Reading a nanobody interface on adenosylmethionine decarboxylase

The target is adenosylmethionine decarboxylase from Neisseriaceae: MQPENHGLLDLYGCDVESLKDEGRLKNWLSEAAEAAGATILGSHFHTFGGEGGVTGVLLLAESHISIHTWPEHGFAAVDAFICGSSELETVRQILQTALQATNSEWTVYRRGSRWD

The starting binder is a nanobody: EVQLVESGGGLVQPGRSLTLSCAASGFTISNPLMGWYRQAPGKQRELVAAIIRRITRYADSVKGRFTISRDNAKNSIYLQMNSLRPEDTALYYCARITDEGSEEDNVWGQGTQVTVSS

Structure prediction before any mutation:
Amino acid sequence: MQPENHGLLDLYGCDVESLKDEGRLKNWLSEAAEAAGATILGSHFHTFGGEGGVTGVLLLAESHISIHTWPEHGFAAVDAFICGSSELETVRQILQTALQATNSEWTVYRRGSRWD
Amino acid sequence: EVQLVESGGGLVQPGRSLTLSCAASGFTISNPLMGWYRQAPGKQRELVAAIIRRITRYADSVKGRFTISRDNAKNSIYLQMNSLRPEDTALYYCARITDEGSEEDNVWGQGTQVTVSS
């Protein structure tokens, strides 16, 4: 098993209606996981209601993808824990494109570096 | 060798339509983020439309008028441009997008000129 990569993705200037839409967010996280070749085990999402955002997690066989949105700031915080650097980049590109972010910050941490 | 070759540009009257094509060689177009950029004289190059898998994105100035699409069998992407305006006049580039914030690592085509004029 290769070490896992954990990406922290901050998305700015996002489409506000999408940030309030649990169904769209779940579908896009699922699309990203499938494009990365991950097996989806389940999910849990919560919509805060009104003009509030969404928080959710997509459980994968070896990892996860999570999101928390702030529609009032046009902002989404994503963490993606995915095996493989090219697979992680695919998740980033899908979510940036889907949410129409105008600016982003991206930091990657290697997890398990002391495993061997 | 990786190449992107654009075609379909030309001179058209306002309100008319054009379809741009971009044929890729040296890589499979089905997975990467692909897109169209444009650069008008004296302006910075801007993203017009992008596609990855079934997900598309458009600049606000072209939403509802332009449509990006992908044909994996032909290893090509397209830009359908409807209701063209003089301000759409630009050199249009096809790109494989590596980093939306830094264009230096993108793969670029040579560009195809679109001119919208009476």
């Amino acid at each position: 098993m290769q070490p896992e990569n954990h990406g922290l993705l901050d998305l700015y200037g996002c489409d506000v209606e999408s940030l309030k839409d649990e169904g769209r967010l779940k579908n896009w996280l699922s699309e990203a996981a499938e494009a990365a070749g991950a097996t989806i085990l389940g999910s849990h999402f919560h919509t805060f209601g009104g003009e509030g955002g969404v928080t959710g997690v997509l459980l994968l066989a070896e990892s996860h993808i999570s999101i928390h949105t702030w529609p009032e700031h046009g902002f989404a915080a994503v963490d993606a824990f995915i095996c493989g650097s090219s697979e992680l980049e695919t998740v980033r590109q899908i979510l940036q494109t889907a949410l129409q972010a105008t600016n982003s910050e991206w930091t990657v941490y290697r997890r398990g570096s002391r495993w061997d | 060798e990786v190449q992107l070759v654009e075609s379909g540009g030309g001179l058209v009257q306002p309100g008319r339509s054009l379809t741009l094509s971009c044929a890729a060689s040296g890589f499979t177009i089905s997975n990467p983020l692909m897109g169209w950029y444009r650069q008008a004289p004296g302006k910075q190059r801007e993203l017009v439309a992008a596609i990855i898998r079934r997900i598309t994105r458009y600049a606000d100035s072209v939403k509802g008028r332009f449509t990006i699409s992908r044909d994996n069998a032909k290893n090509s992407i397209y830009l359908q441009m409807n209701s063209l305006r003089p301000e759409d006049t630009a050199l249009y580039y096809c790109a494989r997008i590596t980093d939306e914030g830094s264009e230096e690592d993108n793969v670029w085509g040579q560009g195809t000129q679109v001119t919208v004029s009476s």

The site is largely helical. Numbering runs sequentially along each chain, not by an antibody scheme. In the binder's CDR2 loop, Ile52 and Ile55 together cover target Trp28, Ile94, Thr97 and Ala98, while Arg53 and Arg54 pair with target Glu31, and Arg57 reaches target Gln100 and Ala101. CDR1 and CDR3 both meet target Gln93.

All structures and binding effects here come from a model, with nothing measured in the laboratory. Each variant is built on the best design so far, the incumbent, and its replacements are kept only if it scores above that design.

What does p.Glu100Asn do in CDR3?

Result: It is predicted to strengthen binding, and the variant becomes the incumbent. Glu100 only grazes target Gln96 and Thr97, and Asn100 only grazes target Arg92. Next door, however, binder Asp99 gains a backbone hydrogen bond to target Arg92 and a hydrogen bond to target Gln96, so the benefit may come from how the loop settles.

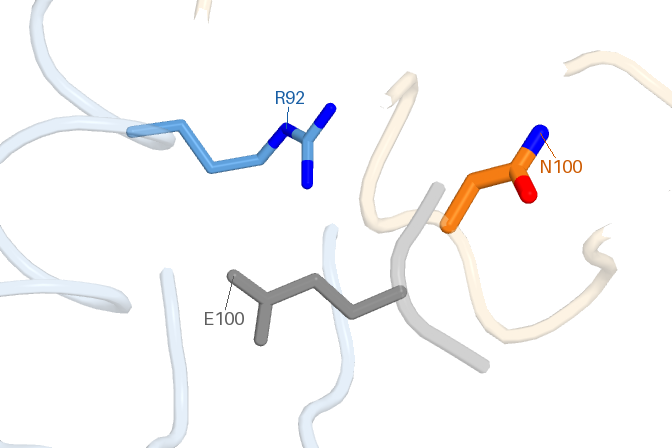
Close-up of p.Glu100Asn with the old binder laid onto the new pose, showing the old side chain in gray, the new in orange and target Arg92 in blue. Dashes in these pictures mark polar contacts in a single prediction; the text counts only contacts that most of the models share.

How does p.Thr98Tyr fare in the same loop?

Result: The variant scores below the incumbent. Tyrosine keeps the backbone hydrogen bonds to target Arg92 and Gln93, but its ring adds no contact. Over in CDR2, binder Ile55 loses touch with target Trp28, which suggests an indirect cost.

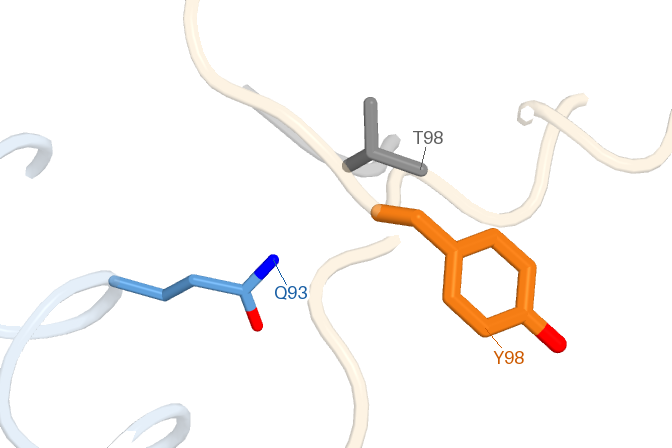
The replacement p.Thr98Tyr beside target Gln93.

What follows from p.Ile55Val + p.Arg57Met in CDR2?

Result: The predicted effect is strongly negative. Ile55 spans target Trp28, Ile94, Thr97 and Ala98, whereas the shorter valine reaches only Ile94. Met57 takes over the others but lacks arginine's hydrogen bonds to the target backbone at Gln100 and Ala101. The pose shifts, and despite some new polar contacts, binder Arg53 loses its salt bridge to target Glu31. Neither replacement can be blamed alone.

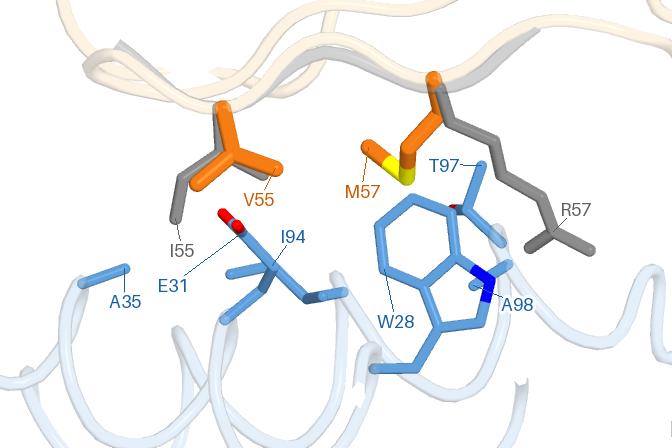
The pair p.Ile55Val + p.Arg57Met near target Trp28, Ile94, Thr97 and Ala98, with the old binder laid onto the new pose.

How does p.Thr98Gly + p.Asp99Asn compare?

Result: The pair is predicted to weaken binding. Gly98 gives up the backbone hydrogen bonds to target Arg92 and Gln93. Asn99 keeps its own backbone bond to target Arg92 but switches its other hydrogen bond from target Gln96 to Gln93. Glycine may loosen the loop, though the lost charge could also matter.

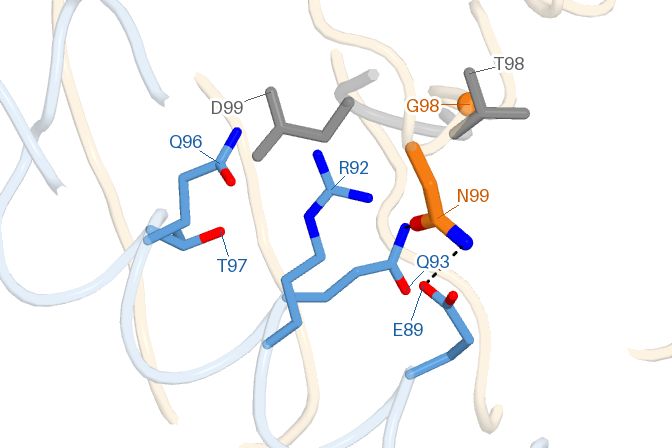
The pair p.Thr98Gly + p.Asp99Asn with target Arg92, Gln93 and Gln96.

What happens with an aromatic ring in CDR2, p.Ile55Tyr?

Result: This variant scores far below the incumbent. No reliable bound arrangement emerges, so new contacts cannot be read. Isoleucine lies against target Trp28, Ile94, Thr97 and Ala98, a mostly nonpolar patch that may not accommodate a larger ring with a polar tip.

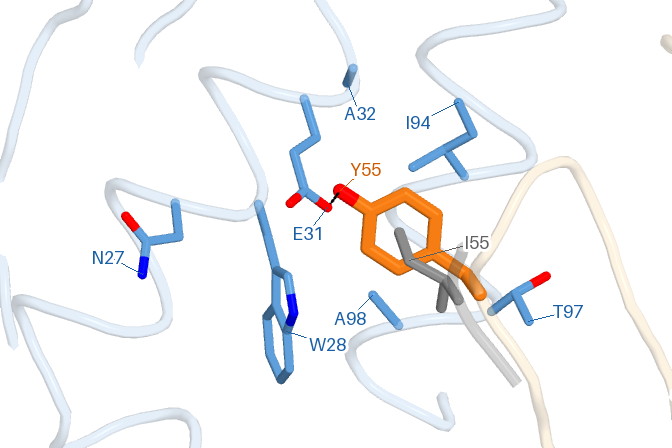
The replacement p.Ile55Tyr with target Trp28, Ile94, Thr97 and Ala98.

What is the effect of p.Asp99Gln?

Result: The predicted effect is negative. The longer, neutral side chain rests against target Glu89 and Gln93, and its backbone bond to target Arg92 survives. The hydrogen bond to target Gln96 goes, as does binder Thr98's backbone bond to target Arg92. The added packing apparently does not repay those losses.

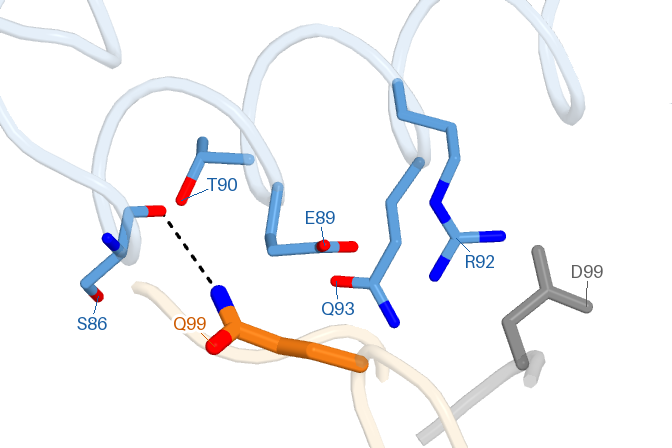
The replacement p.Asp99Gln near target Glu89, Arg92 and Gln93, with the old binder laid onto the new pose.

Further along CDR3, what does p.Gly101Leu do?

Result: The variant scores above the incumbent and takes its place. Glycine has no steady contact, while leucine lies against target Gln96, Ala101, Thr102 and Asn103, probably helping by burying more surface. Binder Asn100 also gains a hydrogen bond to target Gln96, and binder Asp99 trades its backbone bond to target Arg92 for packing against it.

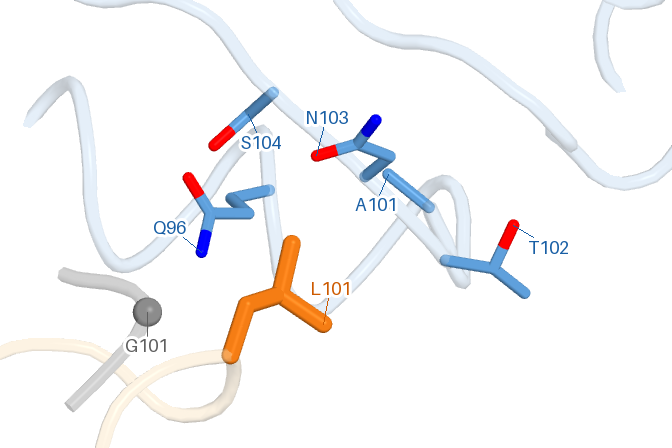
The replacement p.Gly101Leu with target Gln96, Ala101, Thr102 and Asn103.

How does the interface respond to p.Ile52Trp in CDR2?

Result: The replacement is predicted to weaken binding greatly. Ile52 sits on target Ile94 and Thr97, but with tryptophan the binder cannot be placed with confidence. The much larger indole plausibly has the wrong shape for this spot.

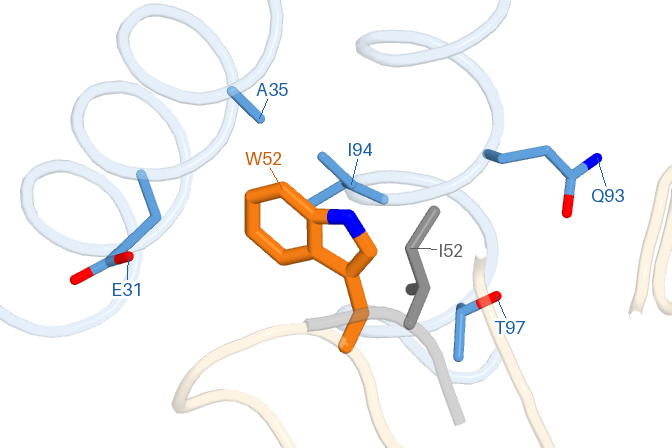
The replacement p.Ile52Trp with target Gln93, Ile94 and Thr97.

What comes of removing a methyl group with p.Thr98Ser?

Result: The variant scores far below the incumbent. Both Ser98 and binder Ile97 lose their backbone hydrogen bonds to target Gln93. Binder Asp99 regains a backbone bond to target Arg92 but loses its packing and salt bridge there, and approaches the similarly charged target Glu89. Threonine's branched side chain may help hold the loop in shape.

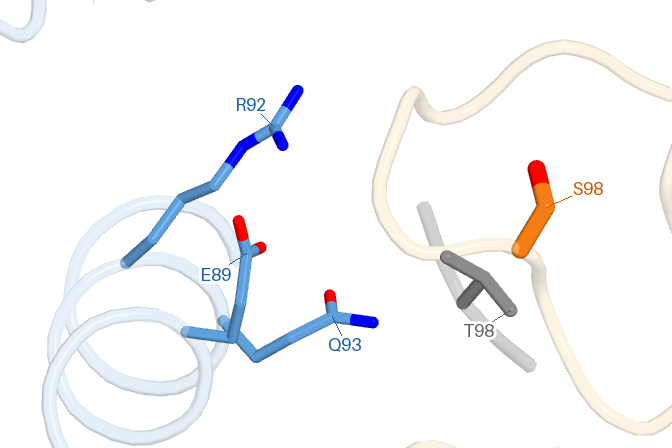
The replacement p.Thr98Ser with target Glu89, Arg92 and Gln93.

What about p.Leu33Tyr + p.Arg57His, spanning CDR1 and CDR2?

Result: The predicted effect is strongly negative, with no dependable pose. In the incumbent, Leu33 leans on target Gln93, and Arg57 hydrogen-bonds to the target backbone at Gln100 and Ala101. Tyrosine may crowd its site, or histidine may lack the reach, but this variant cannot separate the two.

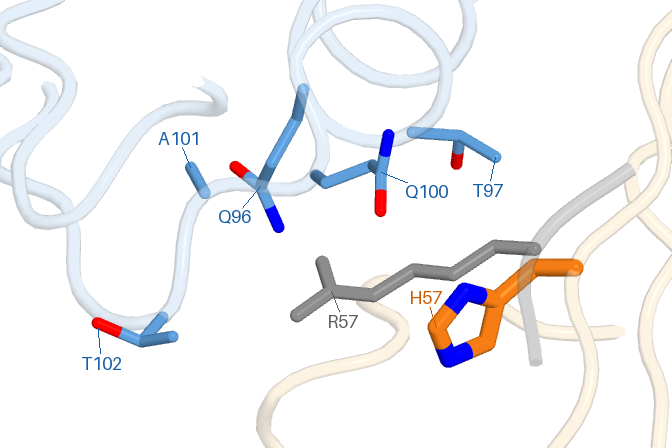
The replacement p.Arg57His with target Gln100, Ala101 and Thr102.

How does an isomeric side chain, p.Ile52Leu, fare?

Result: It is predicted to weaken binding sharply. Leucine keeps target Ile94 but touches Gln93 in place of Thr97. Binder Ile55 comes off target Ile94, and hydrogen bonds vanish between binder Lys63 and target Gln100 and between binder Ile97 and target Gln93. With size unchanged, the position of the branch seems to matter.

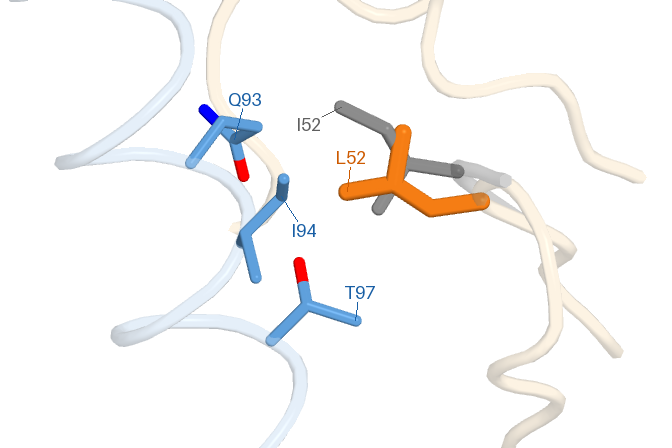
The replacement p.Ile52Leu beside target Gln93, Ile94 and Thr97.

Back in CDR3, what does p.Thr98Ala do?

Result: This variant scores far below the incumbent. As with serine, the backbone bond to target Gln93 is lost and binder Asp99 nears target Glu89. Binder Arg53 also loses its salt bridge to target Glu31, and binder Arg57 and Lys63 their hydrogen bonds to target Gln100. A small side chain here appears to unsettle even distant contacts.

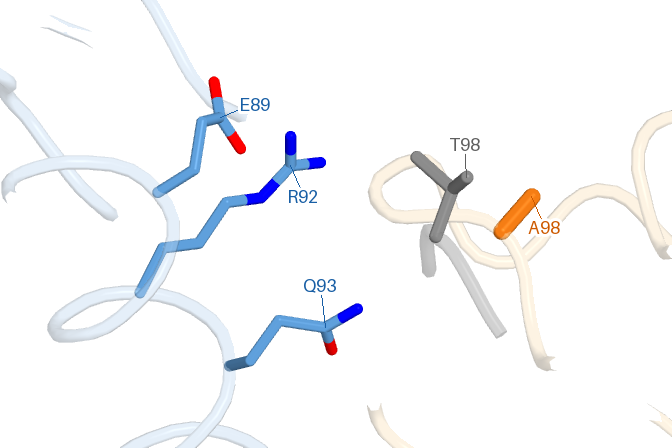
The replacement p.Thr98Ala with target Glu89, Arg92 and Gln93.

What is the outcome of p.Ile52Thr?

Result: The predicted effect is large and negative, and the binder's placement is uncertain. Threonine branches at the same carbon as isoleucine but is smaller and polar. Taken with tryptophan and leucine, this suggests that the surface at target Ile94 and Thr97 favors isoleucine's size, shape and hydrophobicity together.

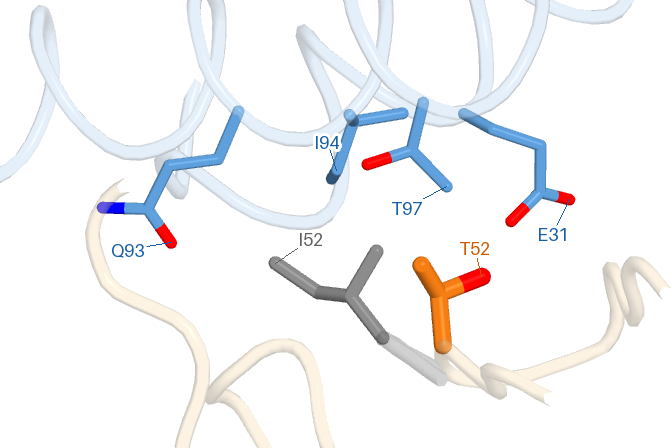
The replacement p.Ile52Thr with target Glu31, Ile94 and Thr97.

How does p.Arg53Tyr + p.Asp99Ala compare?

Result: It is predicted to weaken binding. Tyr53 lies against target Glu31, Ala35 and Ile94 but cannot form arginine's salt bridge to Glu31. Ala99 touches target Arg92 and Gln93 and bonds to Gln96 through its backbone, without aspartate's salt bridge to Arg92. Binder Arg54 switches from target Glu31 to Glu34. Lost charge pairing is a plausible cost, though the share of each replacement is unknown.

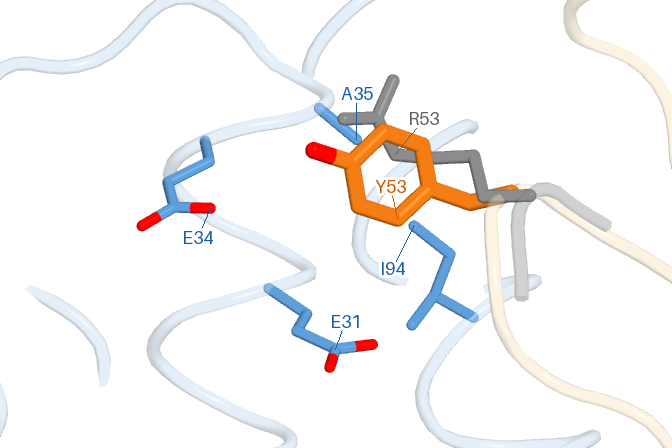
The replacement p.Arg53Tyr with target Glu31, Glu34, Ala35 and Ile94.

What does p.Ser102Thr do in CDR3?

Result: Predicted binding is essentially unchanged, and the incumbent stays. Neither residue makes steady contact with the target, so the added methyl group presumably has little to act on.

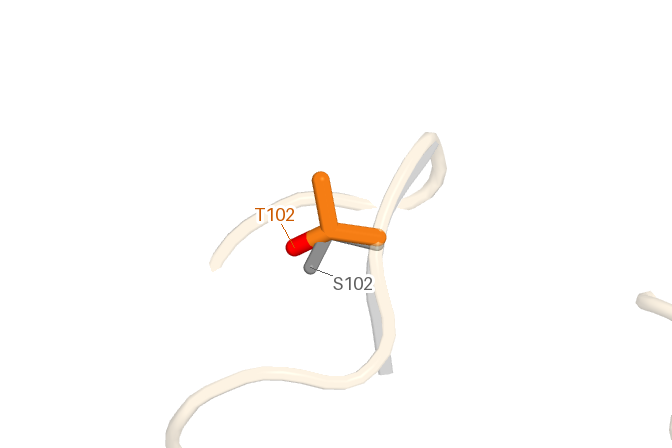
The replacement p.Ser102Thr, with no target residue near enough to draw.

What follows from p.Arg54Tyr + p.Leu101His?

Result: The pair scores far below the incumbent. Tyr54 merely brushes target Glu31, where arginine forms a salt bridge. His101 keeps target Thr102 and Asn103 and adds hydrogen bonds to Ser104, but leaves Gln96 and Ala101. Binder Asp99 also loses its packing against target Arg92 and its hydrogen bond to Gln96. The new bonds apparently fail to compensate, and either replacement could be responsible.

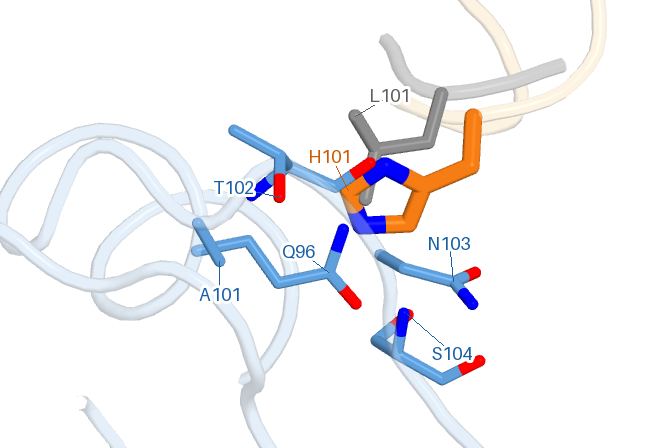
The replacement p.Leu101His with target Gln96, Ala101, Thr102, Asn103 and Ser104.

How does p.Thr98Arg + p.Asn100Glu fare?

Result: The predicted effect is positive, and the variant becomes the incumbent. Arg98 keeps the backbone hydrogen bond to target Gln93 and adds one to target Arg92, despite bringing positive charges close together. Glu100, the starting residue restored, retains asparagine's hydrogen bond to target Gln96, packs against it and also bonds to target Thr97. Glutamate may be better placed now that binder Arg98 and Leu101 are present, but neither replacement earns the credit alone.

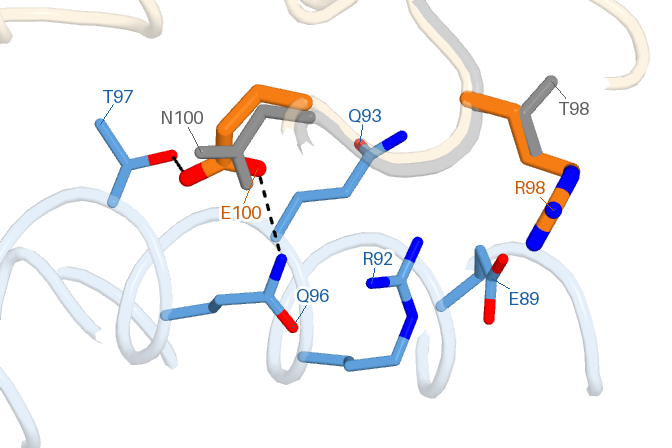
The pair p.Thr98Arg + p.Asn100Glu with target Arg92, Gln93, Gln96 and Thr97.

This incumbent is the best design overall. It amounts to p.Thr98Arg + p.Gly101Leu on the starting binder, scores far above it, and has a confidently predicted interface.

Its sequence is: EVQLVESGGGLVQPGRSLTLSCAASGFTISNPLMGWYRQAPGKQRELVAAIIRRITRYADSVKGRFTISRDNAKNSIYLQMNSLRPEDTALYYCARIRDELSEEDNVWGQGTQVTVSS

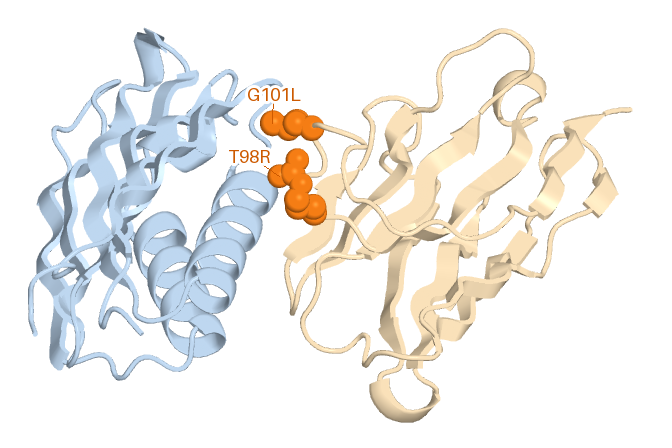
The whole final complex, with the target pale blue, the binder pale orange and side chains that differ from the start as orange spheres.

Against this target, the predictions favor a nonpolar core of binder Ile52 and Ile55 over target Trp28, Ile94, Thr97 and Ala98, with binder Leu33 beside target Gln93. Around that core they favor long, positive side chains: binder Arg53 for target Glu31 and binder Arg57 for the target backbone at Gln100 and Ala101. The case for Leu33 and these arginines rests on contacts and paired replacements only.

In CDR3, they favor threonine at position 98, or arginine together with Glu100, keeping the backbone of binder residues 97 and 98 bonded to target Gln93. They also favor binder Asp99 facing target Arg92 and Gln96, a hydrogen-bonding side chain at position 100, and binder Leu101 extending the interface to target Thr102 and Asn103. They disfavor aromatic rings at binder positions 52, 55 and 98, even close relatives of isoleucine at 52, very small residues at 98, and combinations that give up the salt bridges to target Glu31 and Arg92.